# Tuning a nanobody against a DnaA N-terminal domain-containing protein

The target is a DnaA N-terminal domain-containing protein from Bacillota, possibly just one domain of it: MDYNEKQNAGNASTFGMKTEEYVAENSDAILERVKEYCRERMTEAVYDFYIKDLKVTGVTRYMTITLVVRSKFTLAVVSDRYGKMLEEAFEAVLGTAVHLQFETALEAESKNERS

The starting binder is a nanobody (VHH): QVQLQESGGGLVQAGGSLKLSCTASGLGSGTLILGWFRQIARKKREFVASITYRGTLTNYLDSVKGRFIISRDDAKNTLYLQMNSLKPEDTAVYYCAAYVLLPRRGRFRFEDYWGQGTQVTVSS

A model of the two together, with the target as the first chain:
């Protein structure tokens, strides 16, 4: 049955859901696949320090995905050195390009308090 | 081996109700969305309702919104479709479906799994 082939070509809805919606609802599972992709392509030390503890805190329009990093120091390294590789990893998992934003836990907590 | 098995179809008079069930086996951690589709005779299969596997976000075809309710029972690995205020135009074969992200040769691929279908017939 080829029904969903039309909906999966490009940015079409899947099961009546936008990609951002089901990615947001399943962000832990998707991020685990992204982490698996990254782990195979870097040292364990790099993975453990920069990638292992990443969390998704938001998915918005145009596949903009916000990741929380462990610290302000780590944020600069992750965004500058690993940002493009992480976008490639998300694309490899999701089959579509994404835009990544990075924030610290303090920044994420500030947004939750104002919400 | 993902397997989906529908039940609960049958004949019902217009205005009546029917509850479909779909028992799932082999669903893994990559399962993202569960849903119901239907195929009206001589037409393409159409989306009816969906629910995220790990959450509670639902979506409905506009023509069934307010009449049909999708739900799931995680303990029984069962997906439901409660169909109320049935109309003759709801007559179709109803399919349970799953949208799954699977590892494929160093990459990942989205795959659809389908049940065999259950006939729902709504008489005037």

Nothing here is measured: both the structures and the effects on binding are computer predictions. Numbering is sequential along each chain, not by an antibody scheme.

The site on the target combines a loop, T14 to M17, with a helical surface that includes Y22, E25, N26, R33, V93 and L94. At the start, binder I33, F37, F47, S50, A97 and Y99 gather around target F15. The binder's CDR1 lies against target Y22 and N26, CDR2 covers target M17, E21 and E25, and CDR3 extends to target R33, V93 and L94.

Each design is made from the running best and compared with it.

## G30P

The G30P variant shows much poorer predicted binding. Binder G30 in CDR1 only grazes target R33, yet with proline there the nanobody cannot be placed reliably on the target. So small a contact hardly explains the loss. The loop may need a backbone shape that glycine allows and proline's ring forbids.

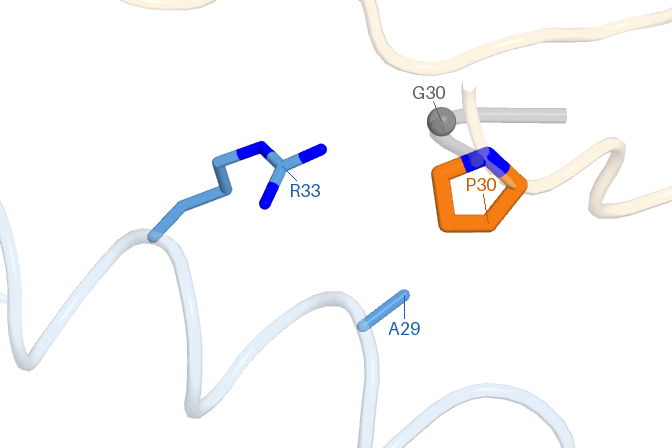
G30P near target A29 and R33, with the old side chain in gray, the new one in orange and target residues in blue. In every panel, a dashed line is a polar contact in that particular model; the description keeps to bonds found in a majority of the models.

## L32Y

The predicted effect of L32Y on binding is strongly detrimental. Binder L32 rests against target Y22 and N26 and makes a backbone hydrogen bond to the latter. The tyrosine version gives no dependable complex, perhaps because a broad, rigid ring does not fit where leucine sits.

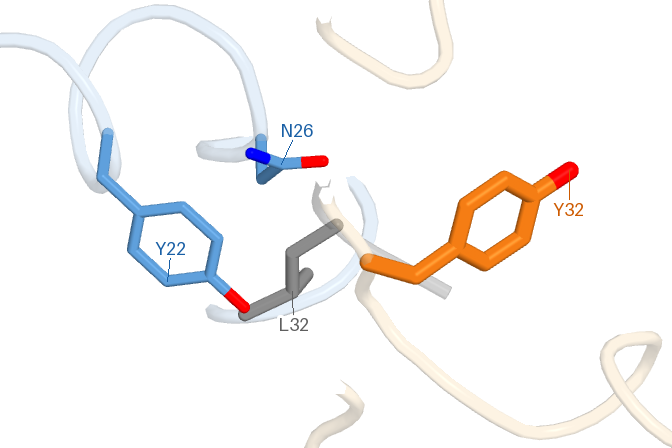
L32Y beside target Y22 and N26.

## L32S

Under L32S, the interface is expected to become far weaker, and the binding mode is uncertain. Serine could in principle keep the backbone hydrogen bond to target N26, but it offers little surface to target Y22. That suggests the nonpolar bulk of leucine matters too.

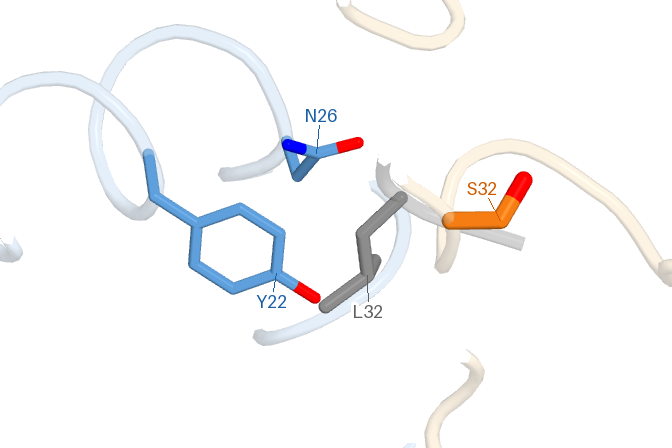
L32S beside target Y22 and N26.

## D112Y

The D112Y variant shows essentially unchanged predicted binding. Binder D112 in CDR3 just brushes target F15, whereas tyrosine lies against it and hydrogen bonds to the backbone of target S13. Meanwhile, binder S29 loses its hydrogen bond to target R33. The gains and the loss may cancel, and the swap is not kept.

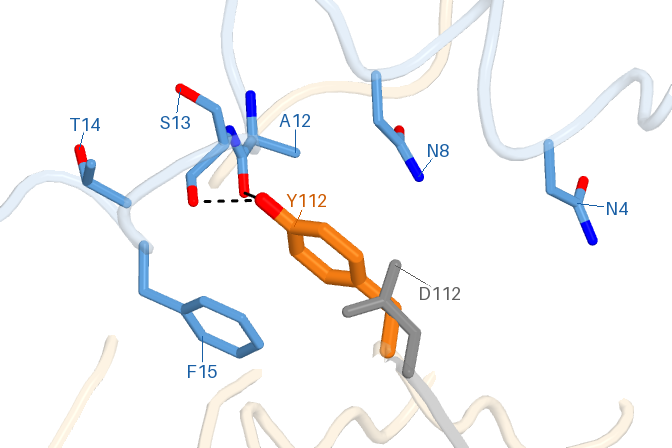
D112Y with target N4, N8, A12, S13, T14 and F15.

## I33F

The modelled effect of I33F on binding is severely detrimental. Binder I33 nestles among target F15, M17 and Y22, where loop meets helix. With phenylalanine, no trustworthy arrangement emerges. A plausible reading is that this junction has no room for another aromatic ring.

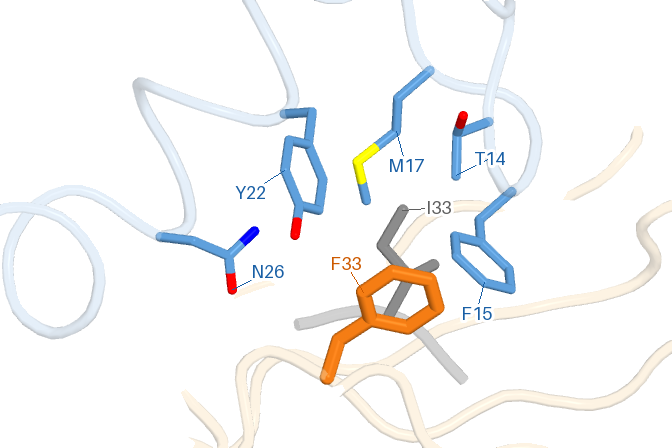
I33F among target T14, F15, M17, Y22 and N26.

## R107W

Under R107W, the interface is predicted to weaken. Binder R107 in CDR3 has only a glancing contact with target A92, and the tryptophan variant has no reliable placement. The contacts do not explain this result.

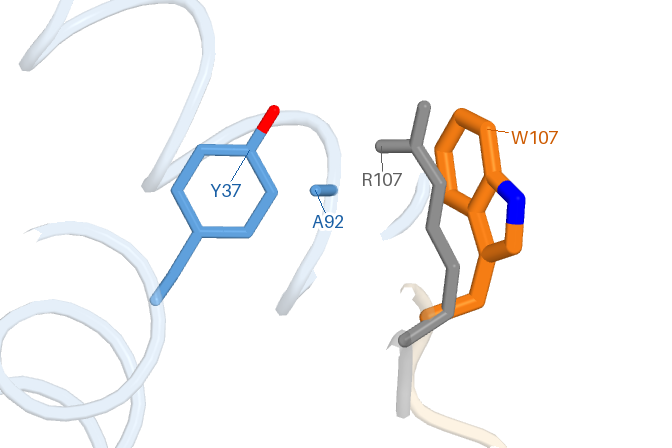
R107W near target Y37 and A92.

## L57I

The L57I variant shows poorer computed binding. Binder L57 in CDR2 lies across target M17, E21 and E25, while isoleucine leaves the complex poorly defined. The side chains are the same size, so shape is the likely issue: isoleucine branches closer to the backbone and may not cover the same surface.

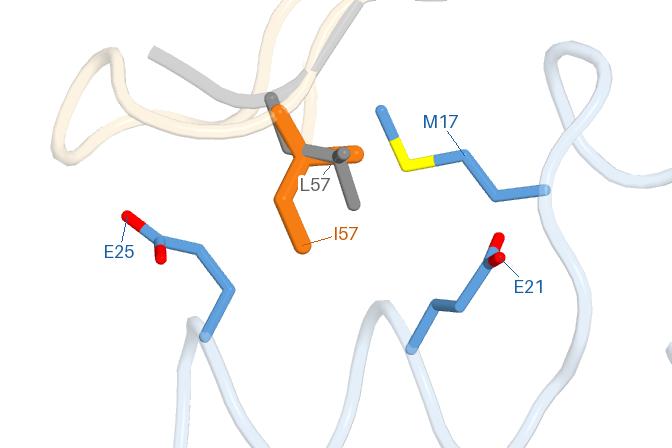
L57I with target M17, E21 and E25.

## L32Y+I33L

The effect of L32Y+I33L on binding is predicted to be very unfavorable. The original pair covers target F15, M17, Y22 and N26, and the new pair yields no credible docking. L32Y is already damaging alone, so I33L evidently fails to rescue it, but its own effect is unknown.

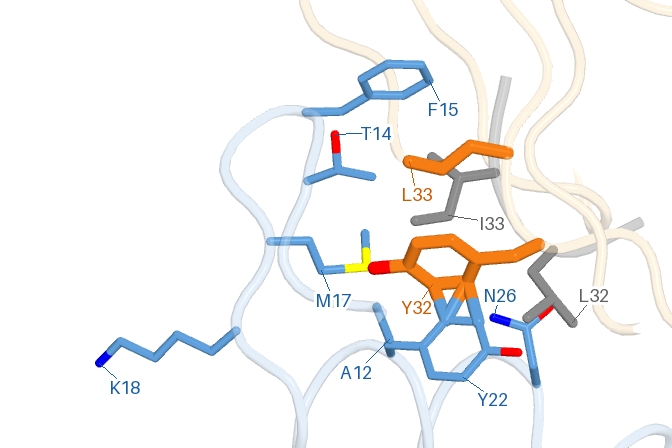
L32Y+I33L with target residues including F15, M17, Y22 and N26.

## S29V+R107V

Under S29V+R107V, the modelled interface becomes much weaker, with no clear bound arrangement. Valine lacks the hydroxyl that lets binder S29 hydrogen bond to target R33, and the other swap removes a charge near target A92. Either could contribute. The starting sequence is still the running best.

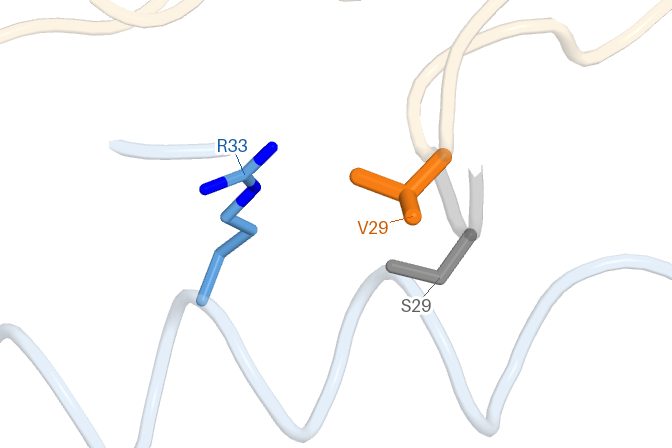
The S29V swap beside target R33.

## P103R

The P103R variant shows better predicted binding. Binder P103 in CDR3 has no consistent target contact, but arginine forms salt bridges with target E36 and E40, acidic residues a helical turn apart. That attraction appears to outweigh repulsion from nearby target R41.

Elsewhere, binder F37 picks up target T14, binder Y99 trades target T14 for A12, and binder F110 meets target Y22, so the benefit may go beyond charge. P103R joins the running best.

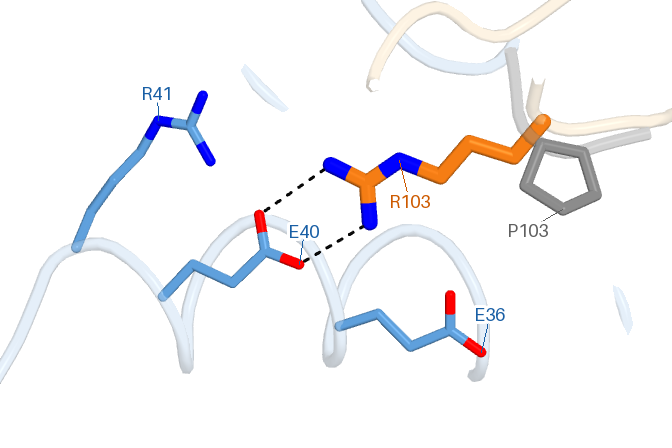
P103R with target E36, E40 and R41.

## T52L+N59F

The computed effect of T52L+N59F on binding is strongly detrimental. Binder T52 touches target M17 and E25 and hydrogen bonds to that glutamate. Binder N59 sits on target G16 and, in the running best, hydrogen bonds to its backbone. Neither new side chain can make those bonds, which may be why no convincing complex appears. The swaps cannot be judged separately here.

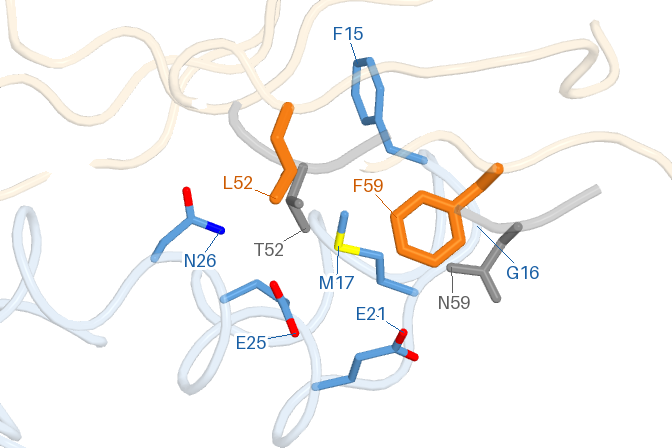
T52L+N59F with target F15, G16, M17, E21, E25 and N26.

## R54Q

Under R54Q, the interface is expected to become stronger. Binder R54 in CDR2 only skims target E25 and N26, while glutamine settles against target N26 with a backbone hydrogen bond. Binder T56 also gains a backbone hydrogen bond to target E25, suggesting that the shorter, neutral residue lets CDR2 seat better on the helix.

Target T14 now meets binder I33 and Y99 instead of F37. Binder Y99 lets go of target A12, and binder F110 of target Y22. The running best becomes R54Q+P103R.

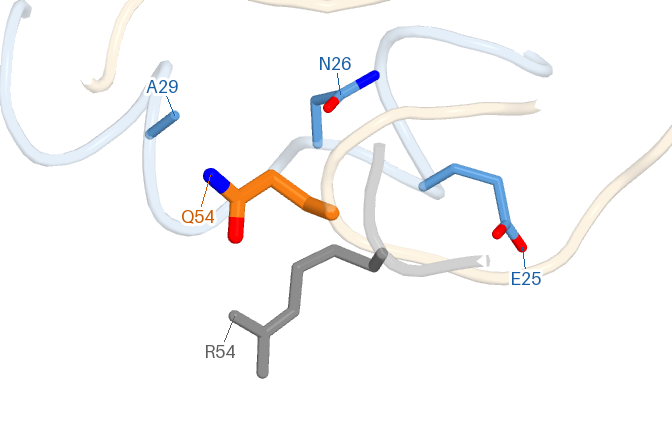
R54Q with target E25, N26 and A29.

## A97P

The A97P variant shows far poorer modelled binding and cannot be positioned with confidence. Binder A97, at the base of CDR3, helps cradle target F15. Proline lacks a backbone NH and restricts the chain, so it may distort the strand supporting that pocket.

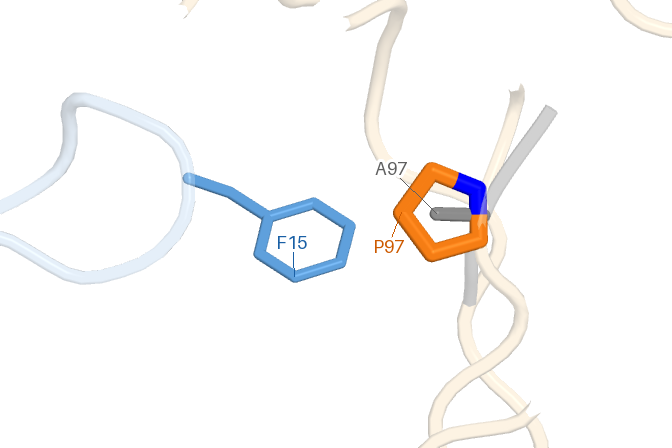
A97P near target F15, with the variant laid onto the earlier design's pose.

## L32M+R109Y

The predicted effect of L32M+R109Y on binding is favorable. Binder M32 keeps leucine's contacts with target Y22 and N26, including the backbone hydrogen bond, and also reaches target I30. Binder position 109 makes no lasting target contact as either arginine or tyrosine. In addition, binder T52 gains target Y22, and binder N59 forms its hydrogen bond to the backbone of target G16.

A slim, flexible, nonpolar chain could suit a spot where tyrosine seems too bulky and serine too small. Still, neither swap is tested alone, so neither can take the credit. Both enter the running best.

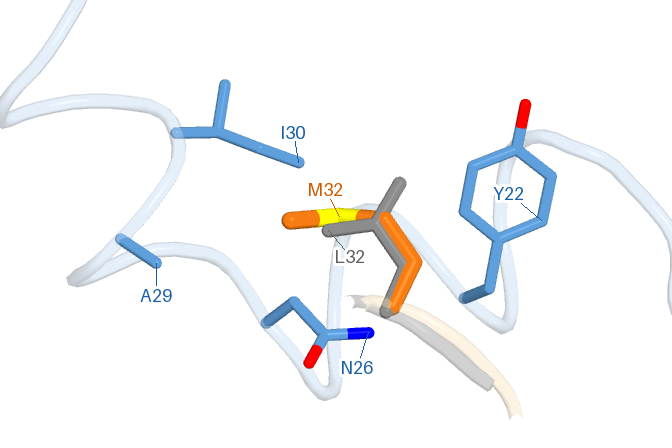
The L32M swap with target Y22, N26, A29 and I30.

## L101F

Under L101F, the interface is predicted to become much weaker. In the running best, binder L101 in CDR3 sits against target R33 and V93, and phenylalanine leaves the binding geometry unresolved. Both side chains are hydrophobic, so the larger, flatter ring is the probable problem.

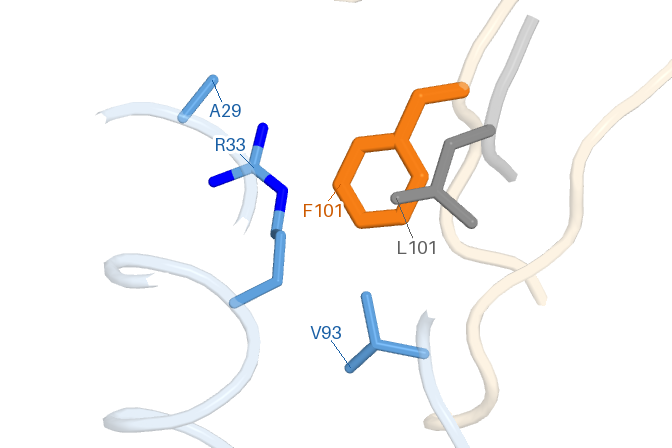
L101F with target A29, R33 and V93.

## N59W

The N59W variant shows much poorer computed binding. Tryptophan touches target M17 as well as G16, but gives up asparagine's hydrogen bond to the target backbone. Binder T52 loses both its contact with target Y22 and its hydrogen bond to target E25, and binder I33 loses target T14. A new hydrogen bond from binder T56 to target E25 apparently cannot compensate. The big ring may push CDR2 out of position.

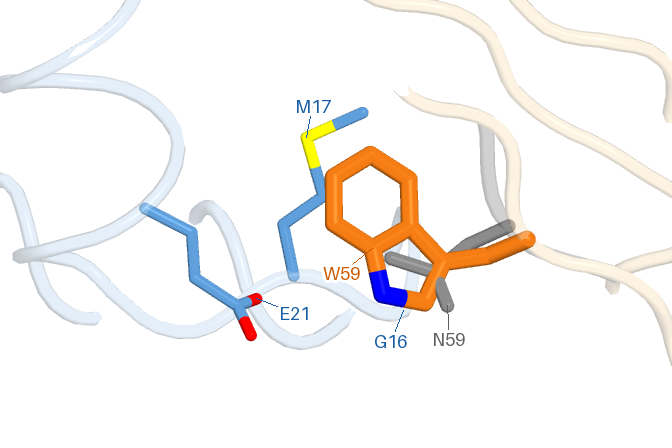
N59W with target G16, M17 and E21.

## Y53H

The expected effect of Y53H on binding is detrimental. Tyrosine and histidine alike make only marginal contact with target N26, and the changes fall on their neighbors. Binder Q54 loses its packing and backbone hydrogen bond with target N26, and binder T52 loses target Y22, although binder T56 gains a hydrogen bond to target E25. Binder Y53 may therefore help hold CDR2 in shape, and it stays.

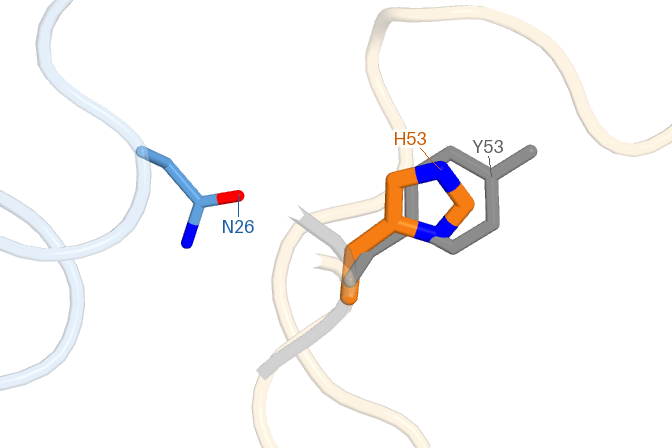
Y53H beside target N26.

## The final design: L32M+R54Q+P103R+R109Y

The best design overall has a confidently modelled interface and is predicted to bind far better than the start.

Its sequence is: QVQLQESGGGLVQAGGSLKLSCTASGLGSGTMILGWFRQIARKKREFVASITYQGTLTNYLDSVKGRFIISRDDAKNTLYLQMNSLKPEDTAVYYCAAYVLLRRRGRFYFEDYWGQGTQVTVSS

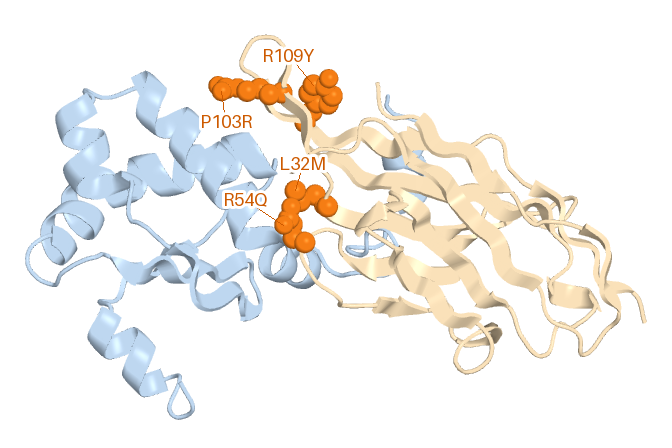
The final complex, with the target in pale blue, the binder in pale orange and the side chains that differ from the start as orange spheres.

## What this target wants from a binder

The predictions favor a closely fitted, largely hydrophobic core. Binder I33, F37, F47, A97 and Y99 enclose target F15, while binder S50 hydrogen bonds to its backbone. Binder L101, F108 and F110 cover the patch around target R33, V93 and L94. At binder position 32, the preference is for leucine or methionine against target Y22 and N26, with methionine tested only alongside R109Y.

Around that core, they favor well-matched polar residues: binder S29 at target R33, binder T52 at target E25, binder Q54 at target N26, and binder N59 at the backbone of target G16. Arginine at binder position 103 adds charge pairing with target E36 and E40.

They disfavor aromatic rings at binder positions 32, 33, 59 and 101, serine at 32, isoleucine at 57, and proline at 30 or 97. They also favor keeping binder G30, Y53 and R107 over the replacements tried, so a residue that scarcely meets the target is not necessarily free to change.